# Substitutions in a minibinder against an ANTAR domain-containing protein

A histidine stood out among the alanines, leucines and valines of one helical stretch in the target, an ANTAR domain-containing protein from Pseudonocardiaceae. That stretch, a helix near the amino terminus and a short turn formed the site for a 70-residue minibinder. All structures and binding outcomes here were computed, not measured.

Target sequence: MAEDRELATGLHELTALVLSTTDLAESLRHIAEITSLLVRGEPMTGVWLERRGRVTTATSSPALADLLDRGRREQGRGPATECPRRAEPCYVKDVSEELSQGPYRARMLADGVHSIYCHPLRSDGEVVGSLNLYSPVRQGFGVRERQVVRLTAAHAGVLLAAAVQAIDQAESAAQLREALACRAVIDQAIGVVVAQRGCDADTAFDLLRAASQNTNRKLVSIATAIMASASGGPPRPGRFRA

Starting binder sequence: MTRNEFLKELKKLFNEYLILAIKGASKKEKEKQEKKIEKFMKENSQFFSEKFQKSAIKEVIDATDAYASS

Predicted structure:
Amino acid sequence: MAEDRELATGLHELTALVLSTTDLAESLRHIAEITSLLVRGEPMTGVWLERRGRVTTATSSPALADLLDRGRREQGRGPATECPRRAEPCYVKDVSEELSQGPYRARMLADGVHSIYCHPLRSDGEVVGSLNLYSPVRQGFGVRERQVVRLTAAHAGVLLAAAVQAIDQAESAAQLREALACRAVIDQAIGVVVAQRGCDADTAFDLLRAASQNTNRKLVSIATAIMASASGGPPRPGRFRA
Amino acid sequence: MTRNEFLKELKKLFNEYLILAIKGASKKEKEKQEKKIEKFMKENSQFFSEKFQKSAIKEVIDATDAYASS
Repeated sequence: MAEDRELATGLHELTALVLSTTDLAESLRHIAEITSLLVRGEPMTGVWLERRGRVTTATSSPALADLLDRGRREQGRGPATECPRRAEPCYVKDVSEELSQGPYRARMLADGVHSIYCHPLRSDGEVVGSLNLYSPVRQGFGVRERQVVRLTAAHAGVLLAAAVQAIDQAESAAQLREALACRAVIDQAIGVVVAQRGCDADTAFDLLRAASQNTNRKLVSIATAIMASASGGPPRPGRFRA
Repeated sequence: MTRNEFLKELKKLFNEYLILAIKGASKKEKEKQEKKIEKFMKENSQFFSEKFQKSAIKEVIDATDAYASS
């Protein structure tokens, strides 16, 4: 069927998400946009992902971004919040009938949202976010549309997990390089103190640690200050180095 | 193999499964493709944890089958 061909094409386009994953928010925006295009009626689509306590969000349209931003100060009650908590899809077939009276329901209806479908996003079998769709018609997500969302979420989960793993590996490597650089500066400062005081390295380290504790500064900051002081010795006339 | 090359091939393998499911291929044909995907991911485990490999394949395959039968 033509719909099956469009789905296959849209899932093919998800490759661009991985190739551009240097920006997680951009990847999520592509997921939201593609999902909207693949679902009948092109419902407004939002996505969020939680990683290491940070939440990244994206939407398929500025209108949805505005709608969600206006509700941020509310208690955050709605199917998008419930879906990840329950680890199951959440379908509000009729906003006016199925949601409690209150600010969330009023806001959805005022912006013309009459049905909502939310599907969990999973990484390593764990829910890490959700894919949330907002339709201007009641019962806007039939069985086929919900299966398209499910399939799209599964593919998105694979692509996002790969991107997140690559980012985590790069961050770990950067943290290790920074730790080694800090160690190098501290070791250099110990050498300077040994030379200046005529003490052993353990004594020099204890002096650095004591200075760090007494000033409530990181050990690397104390070491950096020592190295800056040692490097900035009195000017010497007439010397030039290549 | 780069990560991008891995993902392109993995996507191609999943797309082949989707085509089989849409065309109403036999359970045996679909299982053969599923095992091909499993083998490919196992051979390239540097990109994913073992736990993720099993769960991701199951999630995509189950969602594909449900779509094709709806």

In the starting model, the binder's helix 1 lay along target residues Asp4, Ala8, His12, Thr15 and Leu19. A binder loop carrying Phe47 and Phe48 met target Ala161, Ala162 and Gln165. The binder's helix 3 ran past the histidine, target His155, and reached target Asp4 and Arg144 with Tyr67.

Each round made two substitutions in the baseline, the best binder up to that point.

## Round 1: Asn4 to Gln and Ser55 to Arg

Asn4 to Gln with Ser55 to Arg was predicted to weaken binding. In helix 1, Gln4 hydrogen-bonded to the backbone of target Leu19, where Asn4 had simply packed. In helix 3, Ser55 had hydrogen-bonded to the backbone of target Gly125, but Arg55 only rested against that residue. Binder Lys51 also lost its salt bridge to target Glu126, and binder Phe52 left target Val158. The long arginine may have crowded this turn. The baseline was kept.

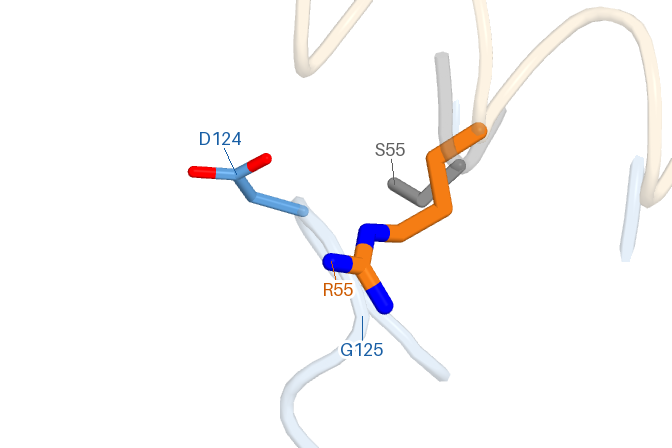
Ser55 to Arg near target Asp124 and Gly125, with the old side chain gray, the new one orange and target residues blue. Here and below, any dashes link polar atoms that lie close in one sampled model; a bond that most other predictions lack is treated as absent in the text.

## Round 2: Leu18 to His and Phe47 to Leu

With Leu18 to His and Phe47 to Leu, the modelled interaction stayed about the same. Leu18 in helix 1 had packed on target Ala8, whereas the more polar histidine only grazed it and its neighbors. Leu47 kept the loop's hydrogen bond to target Gln165, which used the binder's backbone and so needed no aromatic ring. Neither substitution was adopted.

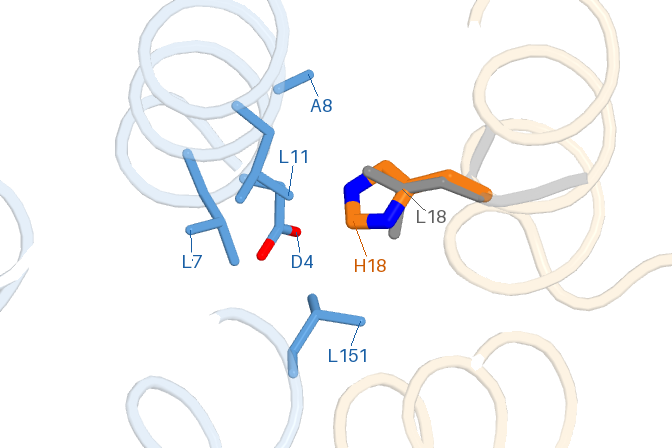
Leu18 to His among target Asp4, Leu7, Ala8, Leu11 and Leu151.

## Round 3: Lys11 to Gln and Ala66 to Gly

The calculation favored Lys11 to Gln together with Ala66 to Gly. Like the lysine, Gln11 in helix 1 hydrogen-bonded to target His12 and packed against it and Thr15. Position 66 in helix 3 touched the target only lightly with either residue, and binder Tyr67 lost its packing on target Leu151. The contacts did not explain the gain, although a neutral amide might suit a histidine partner better than a positive charge does. Both substitutions entered the baseline.

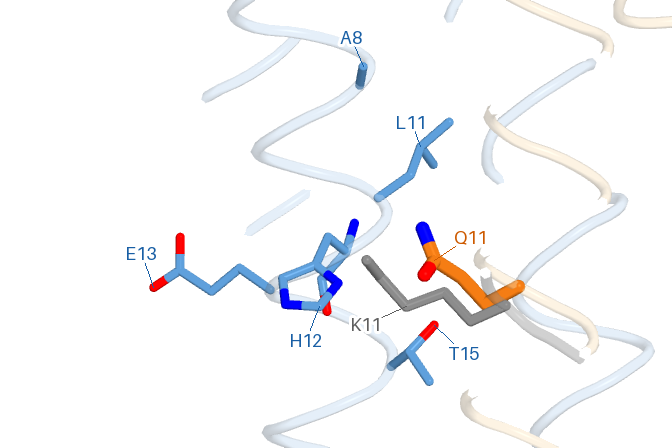
Lys11 to Gln facing target Ala8, Leu11, His12, Glu13 and Thr15.

## Round 4: Gln11 to Gly and Ala63 to Val

The predicted effect of Gln11 to Gly and Ala63 to Val was negative. Without a side chain, position 11 lost its hold on target His12 and scarcely reached Thr15. Val63 in helix 3 packed on target Arg150 and Leu151, as alanine had, while binder Phe14 came away from target His155. The missing glutamine was a plausible cause, especially as glycine also tends to destabilize helices, but the bulkier valine could have contributed. The pair was discarded.

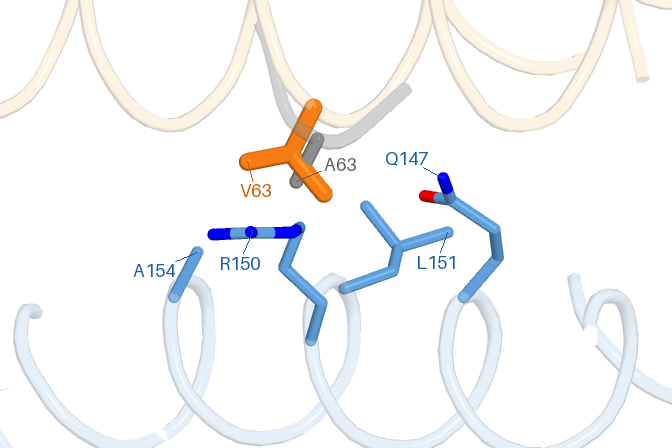
Ala63 to Val beside target Gln147, Arg150, Leu151 and Ala154.

## Round 5: Glu59 to Asp and Tyr67 to Asp

Glu59 to Asp and Tyr67 to Asp, both in helix 3, were predicted to diminish binding greatly. Tyr67 had hydrogen-bonded to target Asp4 and Arg144 while packing against them and Leu7, Gln147 and Val148. Asp67 retained only a backbone hydrogen bond, made with target Arg150. The shortened Asp59 also gave up packing on target Arg122. Losing a ring that bridged two target helices probably mattered most. The baseline stood.

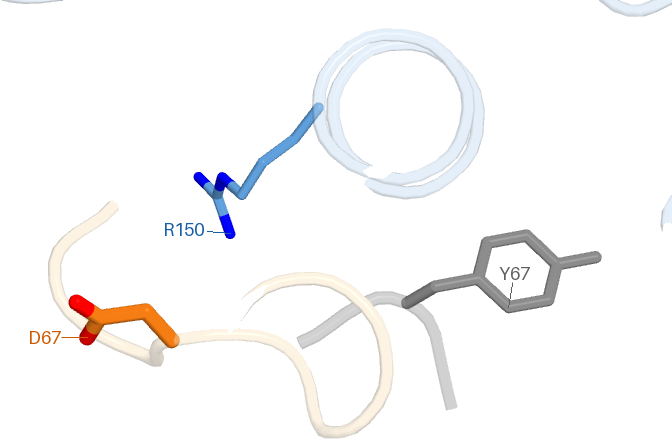
Tyr67 to Asp near target Arg150, with the old binder laid onto the new pose.

## Round 6: Phe14 to Leu and Ser55 to Asn

Phe14 to Leu and Ser55 to Asn left predicted binding essentially unchanged. Leucine took over the packing on target His155, suggesting that this helix 1 position did not require a ring. Asn55 lost the serine's hydrogen bond to target Gly125, while binder Glu59 traded packing on target Arg122 for a salt bridge with Arg150. The serine's bond was either dispensable or compensated. Neither change was carried forward.

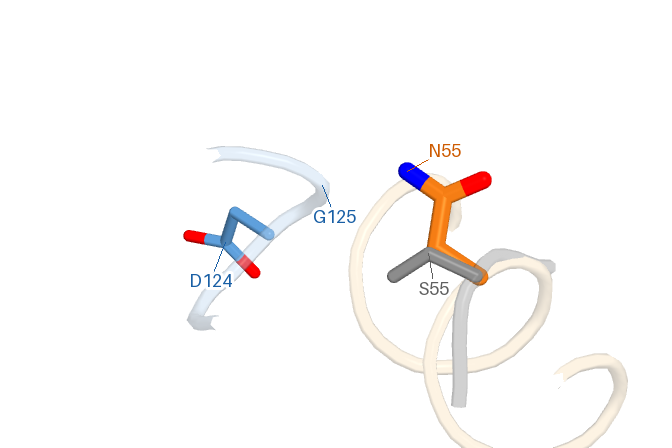
Ser55 to Asn next to target Asp124 and Gly125.

## Round 7: Glu59 to Ala and Val60 to Ile

When Glu59 to Ala was combined with Val60 to Ile, the modelled interaction got stronger. Ala59 abandoned the glutamate's contact with target Arg122 and just brushed Ala154. Ile60 packed on target Ala154 and His155, as valine had, and binder Arg3 gained a hydrogen bond to target Gln169. Isoleucine's extra carbon may have filled the space better, and alanine is a good helix former, but their shares could not be separated. This design became the baseline.

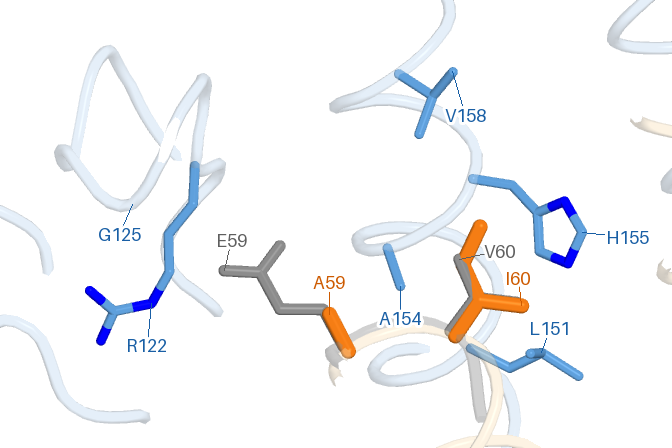
Val60 to Ile and Glu59 to Ala with target Arg122, Gly125, Leu151, Ala154, His155 and Val158.

## Round 8: Phe47 to Tyr and Thr64 to Arg

Phe47 to Tyr with Thr64 to Arg was strongly disfavored by the calculation. The complex could not be modelled reliably, so the new contacts were unknown. Phe47 had supplied the backbone bond to target Gln165, and Thr64 in helix 3 had lain just within reach of target Leu151. Either the added hydroxyl or the large cation might have been hard to accommodate. Both were dropped.

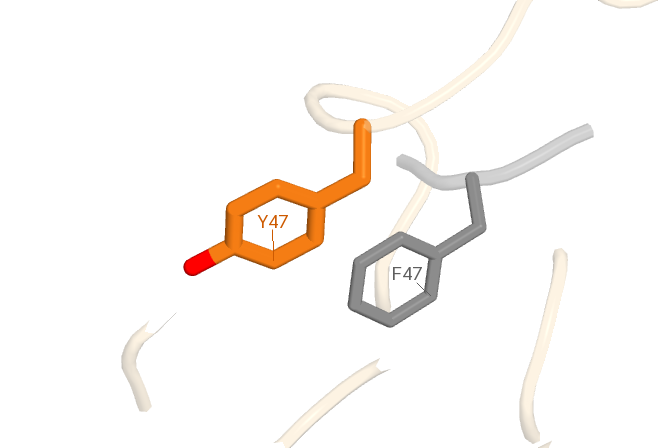
Close-up of Phe47 to Tyr in the binder.

## Round 9: Phe14 to Met and Phe48 to Ile

A large negative effect was predicted for Phe14 to Met and Phe48 to Ile. Met14 still packed on target His155. In the loop, however, Phe48 had covered target Val158, Ala162 and Gln165, and isoleucine made only glancing contact there. Binder Arg3 lost its bond to target Gln169, and binder Gln11 switched its hydrogen bonding from target His12 to Thr15 and His155. Since leucine had been tolerated at 14, the loss of the broad ring at 48 seemed the likelier cause. The baseline was retained.

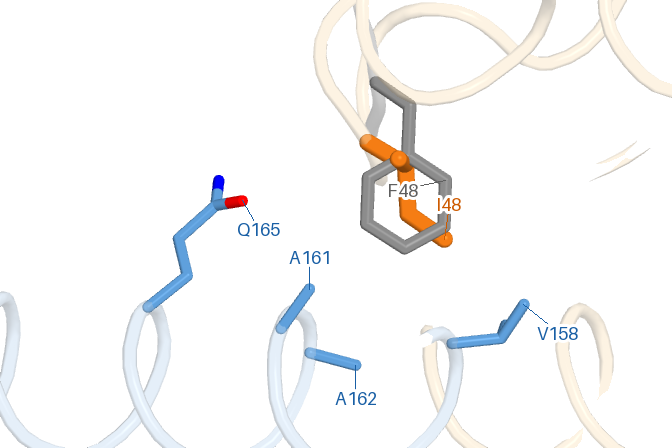
Phe48 to Ile over target Val158, Ala161, Ala162 and Gln165.

## Round 10: Arg3 to Lys and Lys8 to Glu

Arg3 to Lys and Lys8 to Glu, both in helix 1, had a roughly neutral predicted effect. Lys3 replaced the arginine's bond to target Gln169 with bonds to target Gln165 and the Ala162 backbone. Glu8 packed on target Leu19 despite the reversed charge, presumably through the hydrocarbon stem it shares with lysine. The pair was not kept.

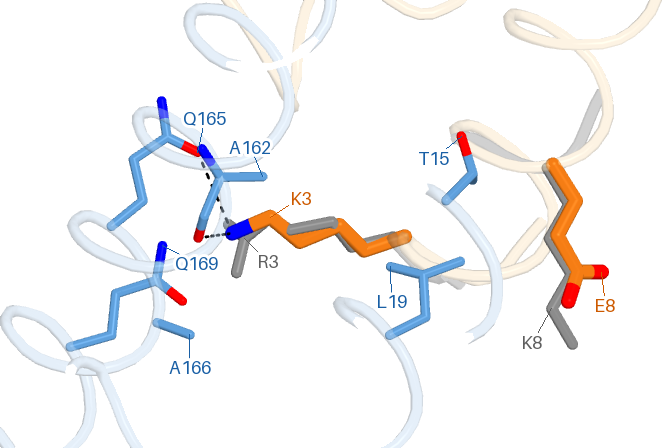
Arg3 to Lys and Lys8 to Glu with target Thr15, Leu19, Ala162, Gln165, Ala166 and Gln169.

## Round 11: Phe47 to Tyr and Ile60 to Leu

Phe47 to Tyr paired with Ile60 to Leu was predicted to weaken binding severely. No dependable pose emerged to show what became of the contacts with target Gln165, Ala154 and His155. Tyr47 had now accompanied the same result with two different partners, which cast suspicion on its hydroxyl. Leucine branches farther out than isoleucine or valine and might also have fitted poorly. The baseline did not change.

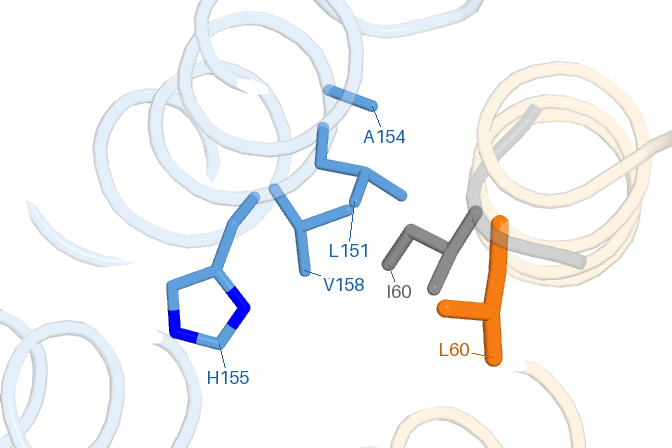
Ile60 to Leu with target Leu151, Ala154, His155 and Val158.

## Round 12: Phe48 to Val and Ile60 to Val

The modelled interaction became much weaker with Phe48 to Val and Ile60 to Val, and the binder's placement was uncertain. Valine at 60 had packed on target Ala154 and His155 in earlier baselines, so its return seemed unlikely to explain so much. As in round 9, a smaller, branched side chain at 48 probably could not cover target Val158 and Ala162. The variant was set aside.

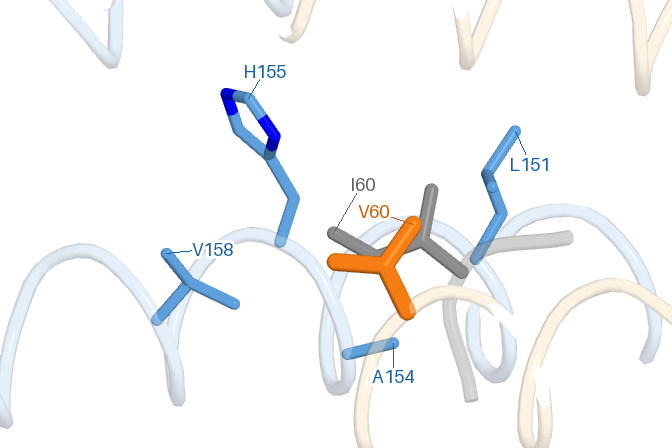
Ile60 to Val with target Leu151, Ala154, His155 and Val158.

## Round 13: Asn15 to Asp and Ala63 to Asp

The calculation heavily disfavored Asn15 to Asp with Ala63 to Asp. Asn15 in helix 1 had packed on target Ala8 and hydrogen-bonded to its backbone. Aspartate, lacking the amide donor, bonded to target His12 instead, and binder Gln11 lost that partner. Asp63 gained a salt bridge with target Arg150 but placed a charge against Leu151. Stripping water from these carboxylates may have cost more than their new bonds returned. Neither was adopted.

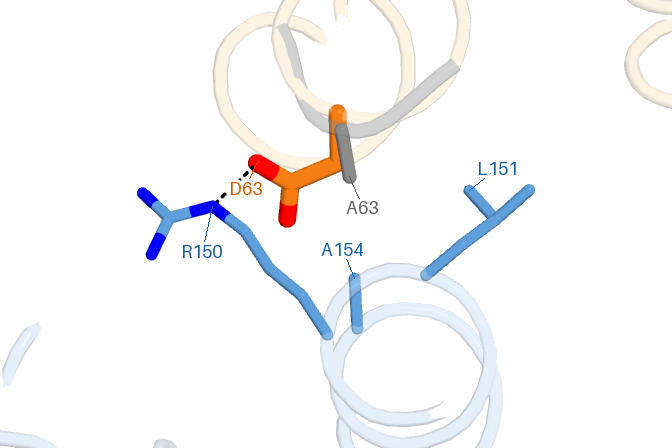
Ala63 to Asp against target Arg150, Leu151 and Ala154.

## Round 14: Asn4 to Trp and Lys8 to Val

Predicted binding hardly moved with Asn4 to Trp and Lys8 to Val. Trp4 packed on target Leu19, as asparagine had, while the shorter Val8 only skimmed target Leu19 and Thr15. Greater hydrophobicity apparently offered no net benefit at this edge of the interface, and the baseline remained.

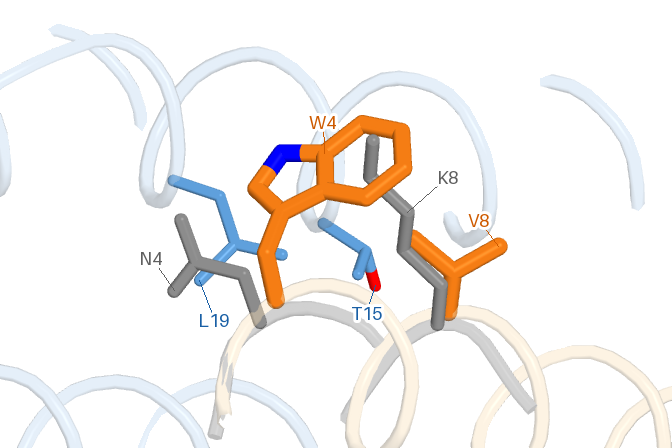
Asn4 to Trp and Lys8 to Val near target Thr15 and Leu19.

## Round 15: Lys51 to Glu and Tyr67 to Ser

For Lys51 to Glu and Tyr67 to Ser, the predicted effect was sharply negative, with no trustworthy model of the complex. Lys51 in helix 3 had only skirted target Asp124, though glutamate there might have been repelled. Serine kept a hydroxyl at 67 but had neither the ring to pack on target Leu7 and Val148 nor the tyrosine's reach toward Asp4 and Arg144. As in round 5, the missing tyrosine was the leading suspect. Both changes were discarded.

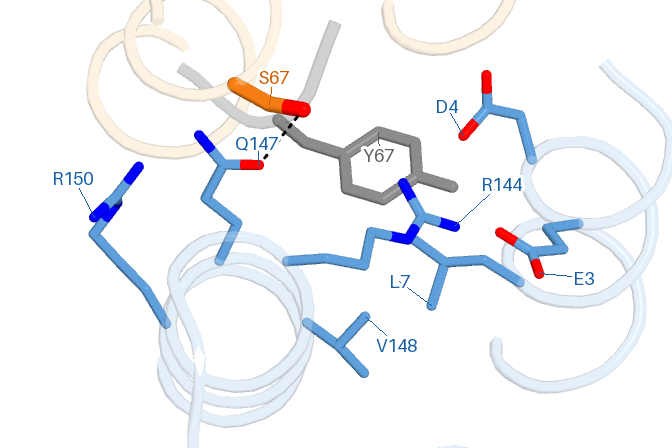
Tyr67 to Ser with target Glu3, Asp4, Leu7, Arg144, Gln147, Val148 and Arg150.

## Round 16: Lys51 to His and Ala59 to Ile

Lys51 to His and Ala59 to Ile were predicted neither to boost nor to diminish binding appreciably. His51 formed a hydrogen bond to target Asp124, and Ile59 packed on target Arg122 and Ala154, where both earlier residues had made little contact. The additions may have been too exposed to solvent to matter. The baseline was kept.

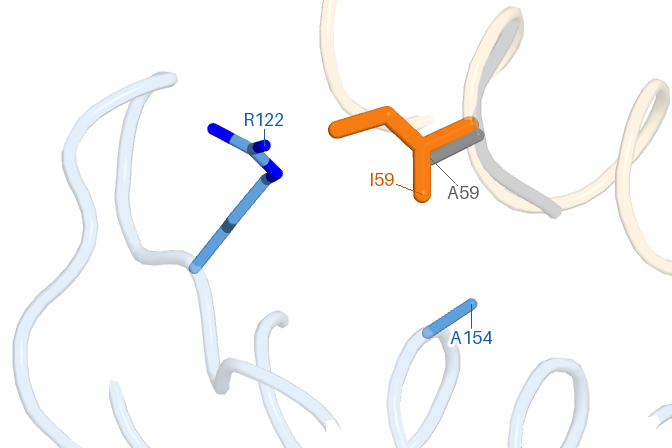
Ala59 to Ile near target Arg122 and Ala154.

## Round 17: Asn4 to His and Gly66 to Thr

The calculation found little to choose between the baseline and Asn4 to His with Gly66 to Thr. His4 kept the packing on target Leu19 and added a hydrogen bond to its backbone. Thr66 packed on target Gln147 and hydrogen-bonded to Arg150, both of which glycine had hardly reached. Such peripheral bonds may merely have replaced bonds to water. The pair was not carried forward.

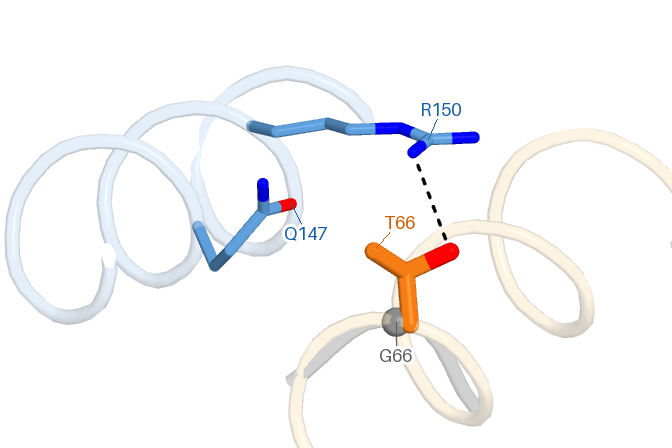
Gly66 to Thr beside target Gln147 and Arg150.

## The final design

The best design was the baseline from round 7, carrying Lys11 to Gln, Glu59 to Ala, Val60 to Ile and Ala66 to Gly. Its interface was modelled with confidence, and it was predicted to bind much more strongly than the starting binder.

Final binder sequence: MTRNEFLKELQKLFNEYLILAIKGASKKEKEKQEKKIEKFMKENSQFFSEKFQKSAIKAIIDATDGYASS

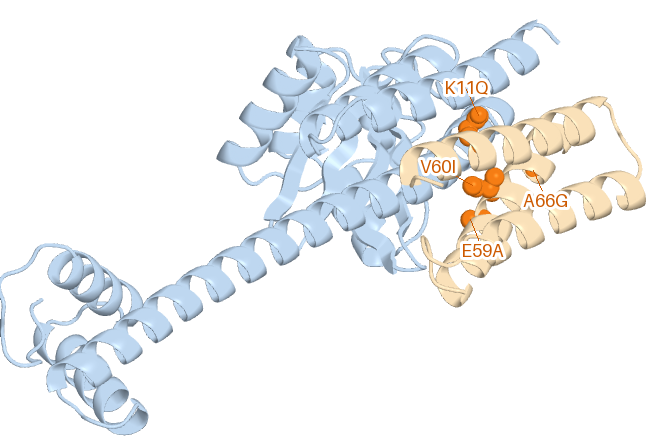
The whole final complex, with the target pale blue, the binder pale orange and side chains that differ from the start as orange spheres.

## What the predictions favored against this target

Because substitutions came in pairs, the preferences at single positions were inferences. The clearest was for two aromatic anchors on the binder: Phe48 over target Val158, Ala162 and Gln165, and Tyr67 packing on target Leu7 and Val148 while bonding to Asp4 and Arg144. Every variant with a smaller residue at either position fared far worse in the calculation.

Between the anchors, the predictions favored a branched hydrophobic residue at binder position 60, with isoleucine in the best design, against target Ala154 and His155. They also favored a small alanine at 63 against target Arg150 and Leu151. On helix 1, neutral amides were preferred, with Gln11 facing target His12 and Asn15 bonding to the target Ala8 backbone. Phenylalanine or leucine served at both 14 and 47.

The predictions argued against tyrosine at binder position 47, glycine at 11, arginine at 55 and aspartate at 15 or 63. Binder positions 3, 4, 8, 51, 59 and 66 accepted varied side chains, but extra contacts at these margins did not by themselves improve predicted binding.